# Fitting a minibinder to a ModE-related protein

The starting design is a helical minibinder of 80 residues, and its target is a bacterial protein related to the molybdenum transport protein ModE, possibly a single domain of it.

Target: MKLDNADSLSIKTKIWIENDQNDLHFGKGKTEILERIEVDGSIARAAENMGMNYKKAWTHIKTLQQNVSDELVISQKGRGSGGGTTLTPKAKELIRNYRLLQAEVEEFANKRFAELFLQK

Starting design: SEAEEAARRAAVDPNDPIAIDYMIALYDAYKAGESEEILLAIFIKLMDRMGDDEIVYKSAEEKLAAHREHLRFFVFDVLE

The predicted pose of the binder on its target:
Amino acid sequence: MKLDNADSLSIKTKIWIENDQNDLHFGKGKTEILERIEVDGSIARAAENMGMNYKKAWTHIKTLQQNVSDELVISQKGRGSGGGTTLTPKAKELIRNYRLLQAEVEEFANKRFAELFLQK
Amino acid sequence: SEAEEAARRAAVDPNDPIAIDYMIALYDAYKAGESEEILLAIFIKLMDRMGDDEIVYKSAEEKLAAHREHLRFFVFDVLE
């Protein structure tokens, strides 16, 4: 089946990791929280940039830590910078792996979309 | 004020005067050098005001320990 107006069409994907108890949902949102903490050095700034309050961002991080059985953030005394939160090596690995997987899934989906719904 | 700036950093609802009062009290207590126990008591009221927590605690001691850890992050992230 081939769709009309191929130049105006695109495929969208969404991926997340979950467990059988439905108390883990690790996808784009939690990855973005961690990435913003790495850049901003602050859970508060990361939360603000994502449109959520500090407590909500903290709860997302804590839930993720419980499910990976490892610390993902480190609190330390900041010197005049206003932010005292950094990522652990484990958190950085999770971000890298999620983004790699997302990119690979998107690449495959784009190729198959063109093959199946467009004339290549 | 500095306390109101801290409230904005934590995204405390500016239209919730009770949450704002808790945030100001926490900021002022921190700058005054009040004990961790005083800070923690105020912090728990602020966190409870800011929304429901999906985390279920098995005991009052567990809730207190979790909030003490949370407060350590909050101090460096918001209050300082």

The binder's fourth helix lies against target Ile43, Tyr54, Trp58 and a neighboring strand, while its first and third helices meet the stretch from target Asn53 to Lys55. All structures and binding effects here are computed estimates, not measurements. Each candidate mutates the best binder so far, called the template, and is compared with it.

## Helices three and four

Binder Met47 rests against target Lys55, and binder Phe74 against target Tyr54. Does M47Q/F74W weaken or strengthen the association?

Prediction: Weakens it. No reliable bound structure emerges, so neither mutation can be singled out.

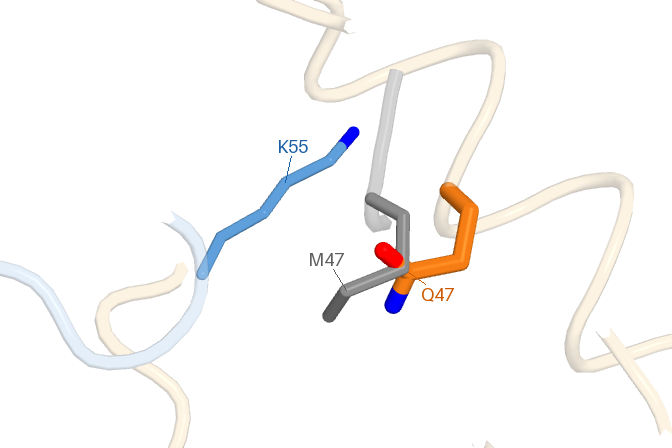
M47Q beside target Lys55, with the old side chain gray, the new one orange and the target blue. Each close-up shows one of several predicted models, with close polar atoms joined by dashes; the description keeps to bonds found in a majority of the models.

Binder Ala66, on helix four, has no steady partner. Does the A66D variant bind less well than the template?

Prediction: No, it binds far better. Asp66 hydrogen-bonds to target Trp58 and forms a salt bridge with target Lys62, also packing against it. The gain probably comes from reaching a surface that alanine is too short to engage. A66D joins the template.

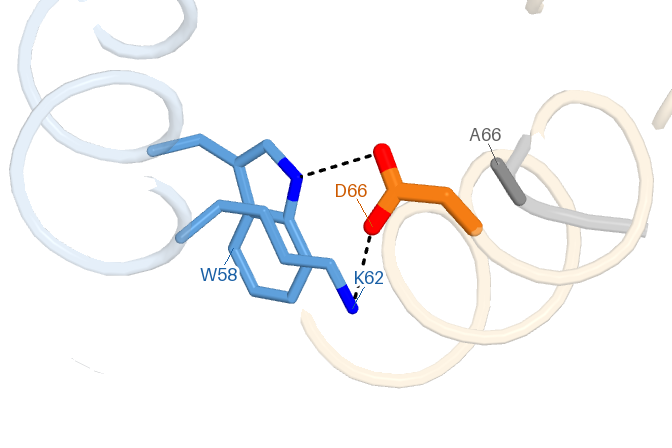
A66D with target Trp58 and Lys62.

Binder Phe73 nestles among target Ile43, Trp58, Val73, Ile74, Ser75 and Thr85. Can F73S out-bind the template?

Prediction: No, it falls far short. Serine hydrogen-bonds to target Tyr54 and Ser75, but that apparently cannot replace a ring filling a largely hydrophobic pocket.

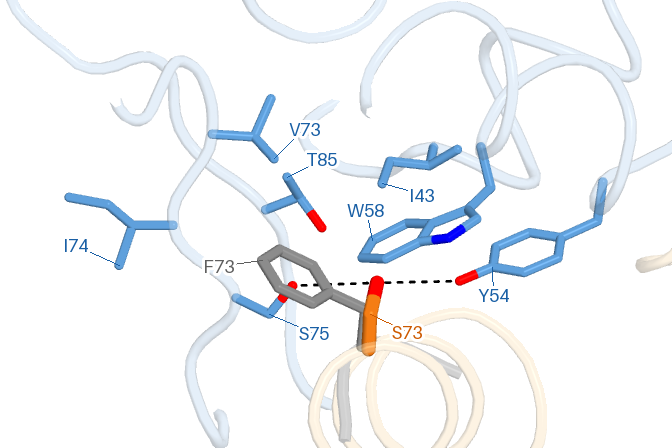
F73S amid target Ile43, Tyr54, Trp58 and Ser75.

Binder Met50 touches target Asn53 and Lys55, while binder Asp77 hydrogen-bonds to target Tyr54, Thr85 and the Ile43 backbone. Can I order M50T/D77H without worrying about losing binding?

Prediction: No, binding likely drops sharply. The binder cannot be placed with confidence. Disrupting the aspartate's hydrogen bonds is a plausible cause, though M50T may contribute.

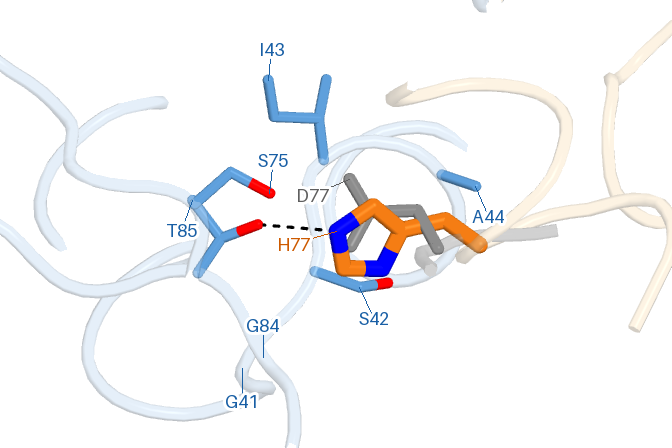
D77H near target Ser42, Ile43 and Thr85.

## The loops and the target's strand

Binder Ala11 touches target Asn53, and binder Phe76 leans on target Gln76 and Lys77. Does A11G/F76N improve or worsen binding?

Prediction: Improves it. Gly11 only grazes target Asn53, while Asn76 stays against target Gln76 and adds a hydrogen bond to target Ser75. A polar residue may suit this polar edge, although the glycine's share is unknown. Both mutations enter the template.

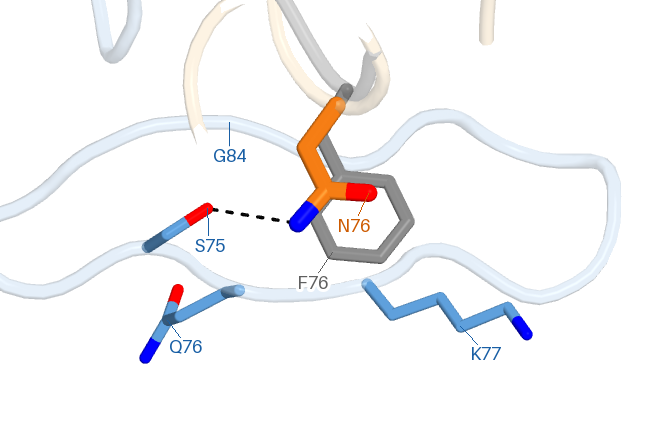
F76N beside target Ser75, Gln76 and Lys77.

Binder Met47 and Gly51 both hydrogen-bond to target Lys55 through their backbones. Does M47E/G51W hold the target more tightly?

Prediction: Seemingly not; its grip loosens greatly. Glu47 gains a salt bridge to target Lys55, and Trp51 lies against target Tyr54 and Lys55, but both backbone bonds disappear, as do those from binder Ala10 and Met50. The new side chains may spoil a close backbone fit.

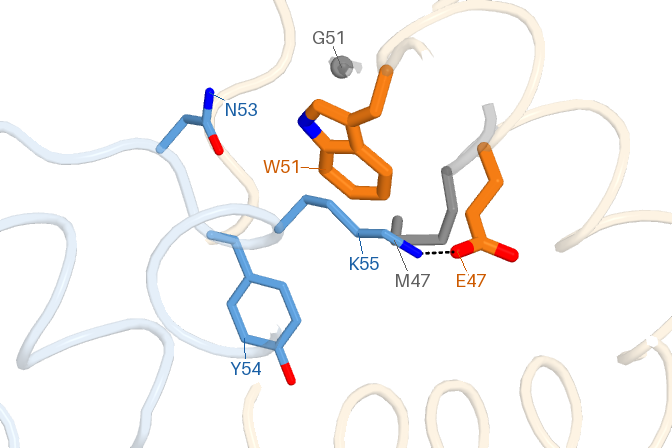
G51W and M47E with target Asn53, Tyr54 and Lys55.

Binder Ile55 touches target Thr59 and Lys62. Binder His70 sits against target Tyr54 and Trp58, hydrogen-bonding to the latter. Does I55L/H70F weaken or strengthen the association?

Prediction: Does neither, so the template stays. Leu55 keeps the same partners, and Phe70 gives up the hydrogen bond but also reaches target Lys55. Similar shapes seem to do similar work.

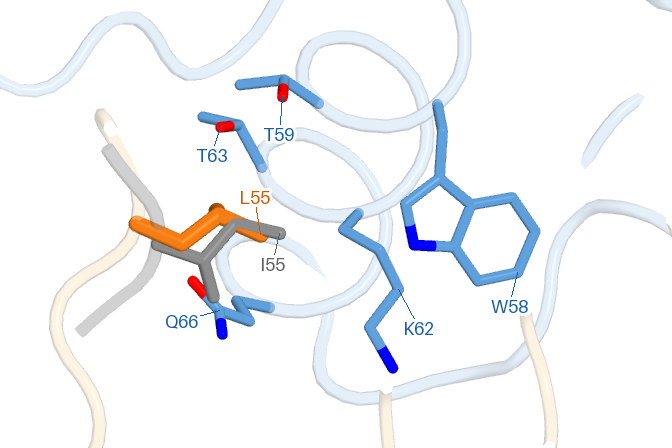
I55L near target Thr59 and Lys62.

## Around target Tyr54 and Ile43

Binder Val56 brushes target Gln66, while binder Phe74 meets target Tyr54 through packing and a backbone hydrogen bond. Does V56Q/F74I bind less well than the template?

Prediction: Yes, much less well. With no dependable complex to inspect, the loss of the aromatic ring is only a suspect.

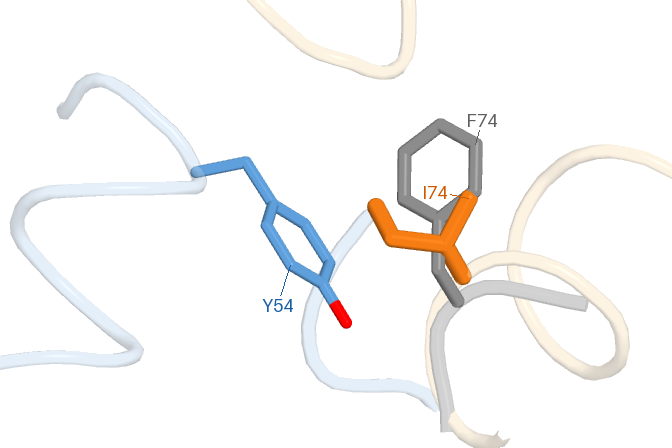
F74I beside target Tyr54.

Binder Gly51 offers its backbone to target Lys55, and binder Phe73 fills the pocket by target Ile43. Can G51E/F73V out-bind the template?

Prediction: No, it falls far short. No convincing placement is found. Valine may underfill the pocket, as serine seems to, but replacing the loop glycine could also hurt.

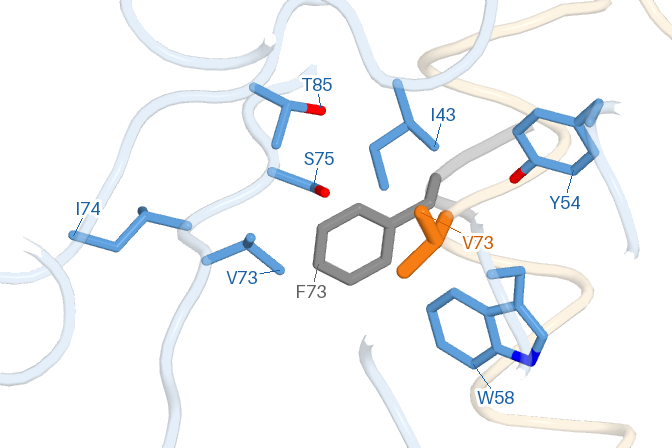
F73V among target Ile43, Trp58, Val73 and Thr85.

Binder Asp77 touches target Ser42 and hydrogen-bonds to the backbones of target Ile43 and Thr85, plus the threonine's side chain. Can I order D77L without risking binding?

Prediction: No, binding likely drops steeply, and the bound arrangement becomes uncertain. Leucine is roughly aspartate's size but its side chain makes no hydrogen bonds, suggesting that this site depends on polar chemistry.

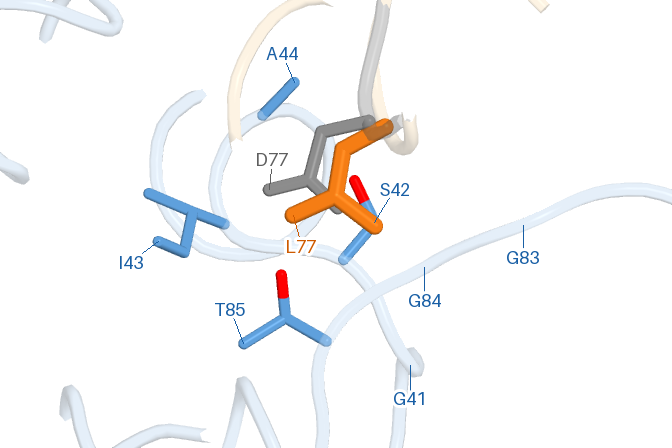
D77L laid onto the template's pose, near target Ser42, Ile43 and Thr85.

Binder Met47 lies along target Lys55, and binder Asp77 links target Ile43 and Thr85. Does M47Q/D77W improve or worsen binding?

Prediction: Worsens it greatly. There is no trustworthy structure, but tryptophan probably fits the aspartate's small polar niche poorly. The effect of M47Q cannot be separated out.

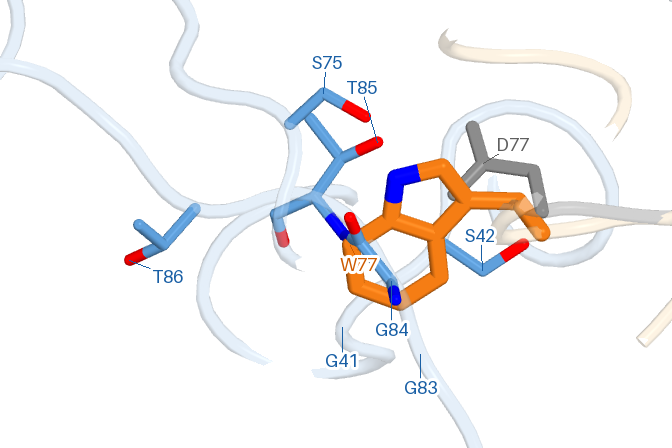
D77W laid onto the template's pose, near target Ser42, Gly84 and Thr85.

Binder Gly11 skims target Asn53, and binder Phe74 presses on target Tyr54. Does G11Q/F74I hold the target more tightly?

Prediction: Seemingly not; its grip is far looser. Gln11 reaches target Glu48, Met52 and Asn53, and Ile74 still touches target Tyr54, but binder positions 50 and 74 lose their backbone hydrogen bonds. The added contacts apparently cannot offset a poorer fit around the tyrosine.

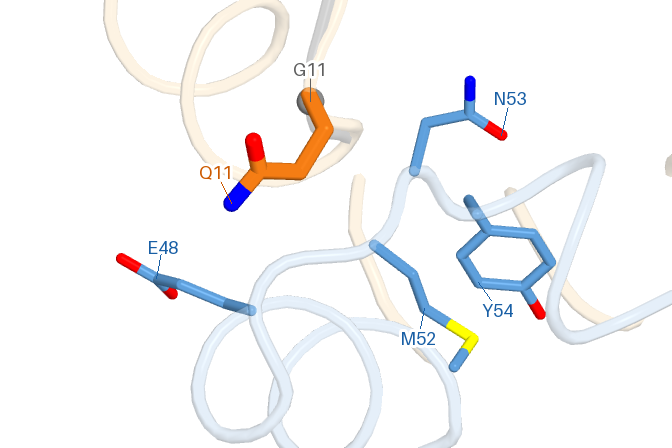
G11Q with target Glu48, Met52 and Asn53.

Binder Asp48 makes only glancing contact with target Lys55, next to the tyrosine that binder Phe74 rests on. Does D48L/F74V weaken or strengthen the association?

Prediction: Weakens it severely. No clear binding mode remains. This fits a need for phenylalanine at position 74, though D48L may share the blame.

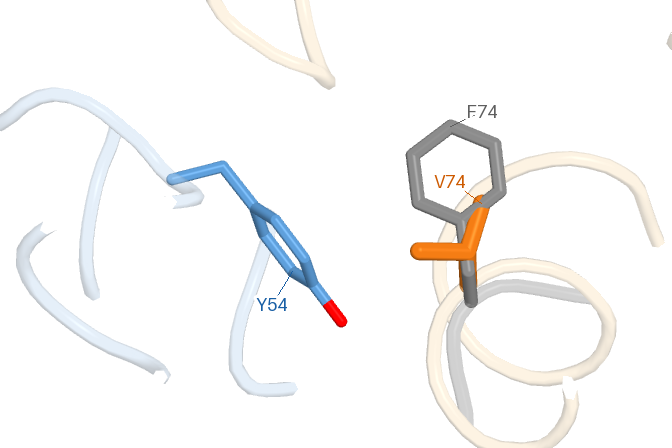
F74V beside target Tyr54.

## The target's lysines and glycine-rich loop

Binder Asp66 pairs with target Lys62, and binder Asn76 hydrogen-bonds to target Ser75. Does D66I/N76D bind less well than the template?

Prediction: No, about as well, and the template is kept. Ile66 lies against target Trp58 and Lys62, while Asp76 keeps the serine bond and adds backbone bonds to target Gly83 and Gly84. Either packing can replace the salt bridge, or the two mutations offset each other.

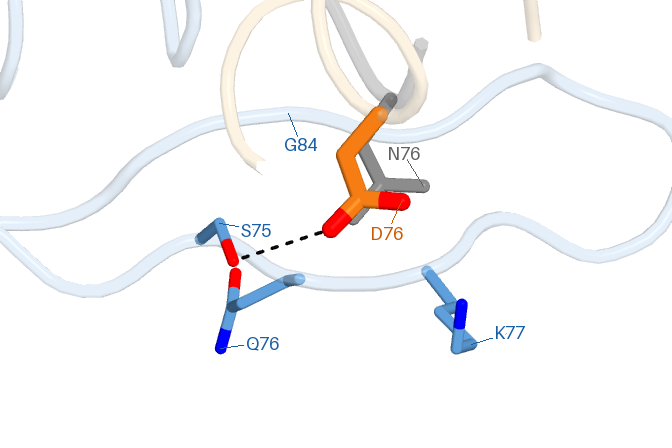
N76D with target Ser75, Gln76, Lys77 and Gly84.

Binder Asp52 hardly reaches target Lys55, and the binder's terminal Glu80 has no steady partner. Can D52P/E80Q out-bind the template?

Prediction: Yes, it can. Gln80 hydrogen-bonds to the backbone of target Gly78. Pro52 still makes little contact, but binder Asp53 gains a salt bridge with target Lys55, perhaps because proline steadies the loop. Either mutation could be responsible, and both join the template.

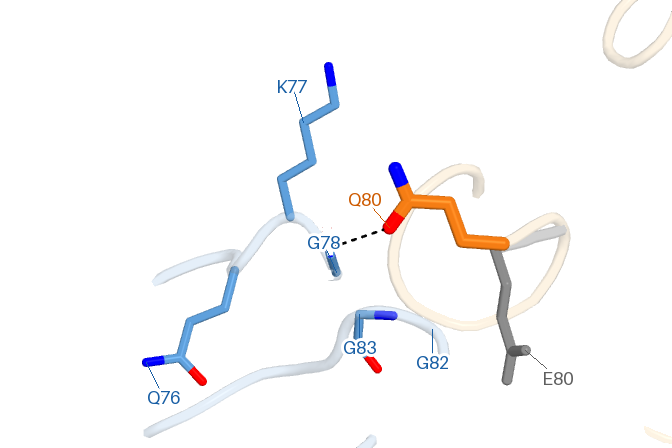
E80Q near target Lys77 and Gly78.

Binder Met47 and Phe74 engage target Lys55 and Tyr54 respectively, each with packing and a backbone bond. Can I safely order M47D/F74V?

Prediction: No, binding likely drops a long way. Asp47 keeps its contacts and adds a salt bridge to the lysine, but Val74 loses its backbone bond, and binder Asp77 stops packing against target Ile43 and Tyr54. The missing ring again looks the likelier cause.

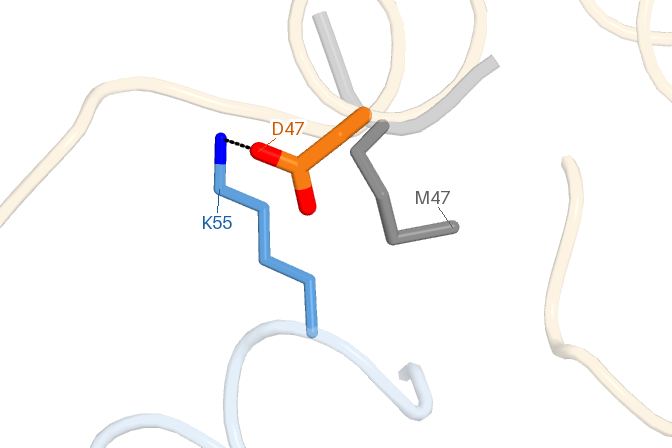
M47D beside target Lys55.

## Along the helix carrying target Trp58

Binder Ala10 bonds backbone to backbone with target Tyr54, and binder Asp66 engages target Trp58 and Lys62. Does A10T/D66Y improve or worsen binding?

Prediction: Neither; it looks neutral and is not carried forward. Thr10 keeps the backbone bond. Tyr66 touches both of the aspartate's partners and hydrogen-bonds to the tryptophan, suggesting that reach matters more here than charge.

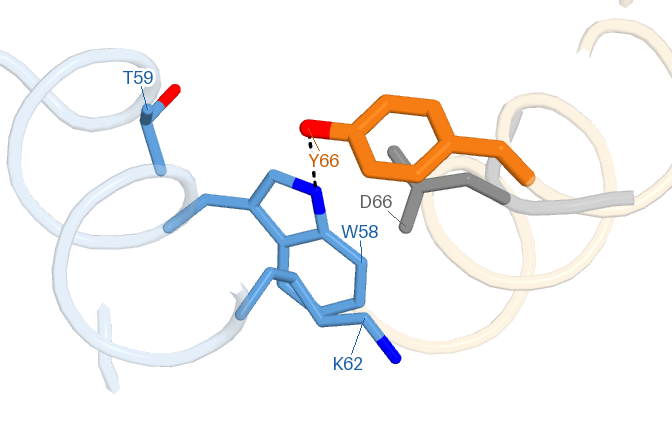
D66Y with target Trp58, Thr59 and Lys62.

Binder Ile55 rests on target Thr59 and Lys62, and binder His70 on target Tyr54 and Trp58. Does I55H/H70L hold the target more tightly?

Prediction: Seemingly not; its grip stays similar, and the template stands. His55 switches to target Gln66, with a hydrogen bond, while Leu70 touches both aromatic rings. These contacts may make up for those lost, including backbone bonds from binder Val56 and Phe74.

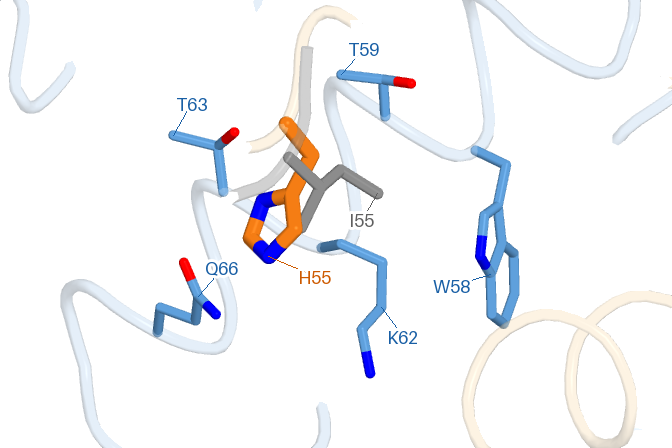
I55H near target Thr59, Lys62 and Gln66.

## What this target wants

The best design carries A11G/D52P/A66D/F76N/E80Q. It is predicted to bind far better than the start, with a confidently modelled interface.

Final design: SEAEEAARRAGVDPNDPIAIDYMIALYDAYKAGESEEILLAIFIKLMDRMGPDEIVYKSAEEKLADHREHLRFFVNDVLQ

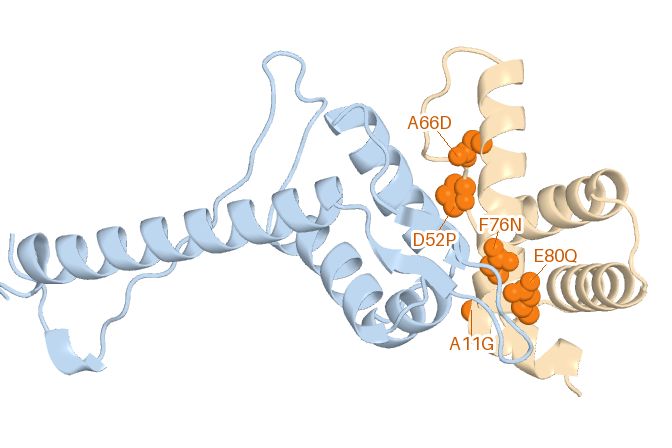
The whole final complex, with the target pale blue, the binder pale orange and side chains that differ from the start as orange spheres.

The predictions favor three anchors on the binder's fourth helix: Phe73 in the hydrophobic pocket, Phe74 against target Tyr54, and Asp77 hydrogen-bonded to target Ile43 and Thr85. Single mutations support Phe73 and Asp77, while the case for Phe74 rests on paired mutations, all unfavorable.

Around these anchors, binder position 66 does best with a side chain long enough to reach target Trp58 and Lys62, not necessarily a charged one. A small polar residue at 76 and glutamine at 80 appear suitable, though their gains come together with Gly11 and Pro52. Binder positions 10, 55 and 70 seem tolerant.

The predictions argue against shrinking either anchoring phenylalanine or putting a hydrophobic or bulky residue at 77. They also favor leaving binder Met47, Met50 and Gly51 alone, although these change only in pairs. Even a new salt bridge to target Lys55 does not rescue predicted binding when backbone hydrogen bonds are lost.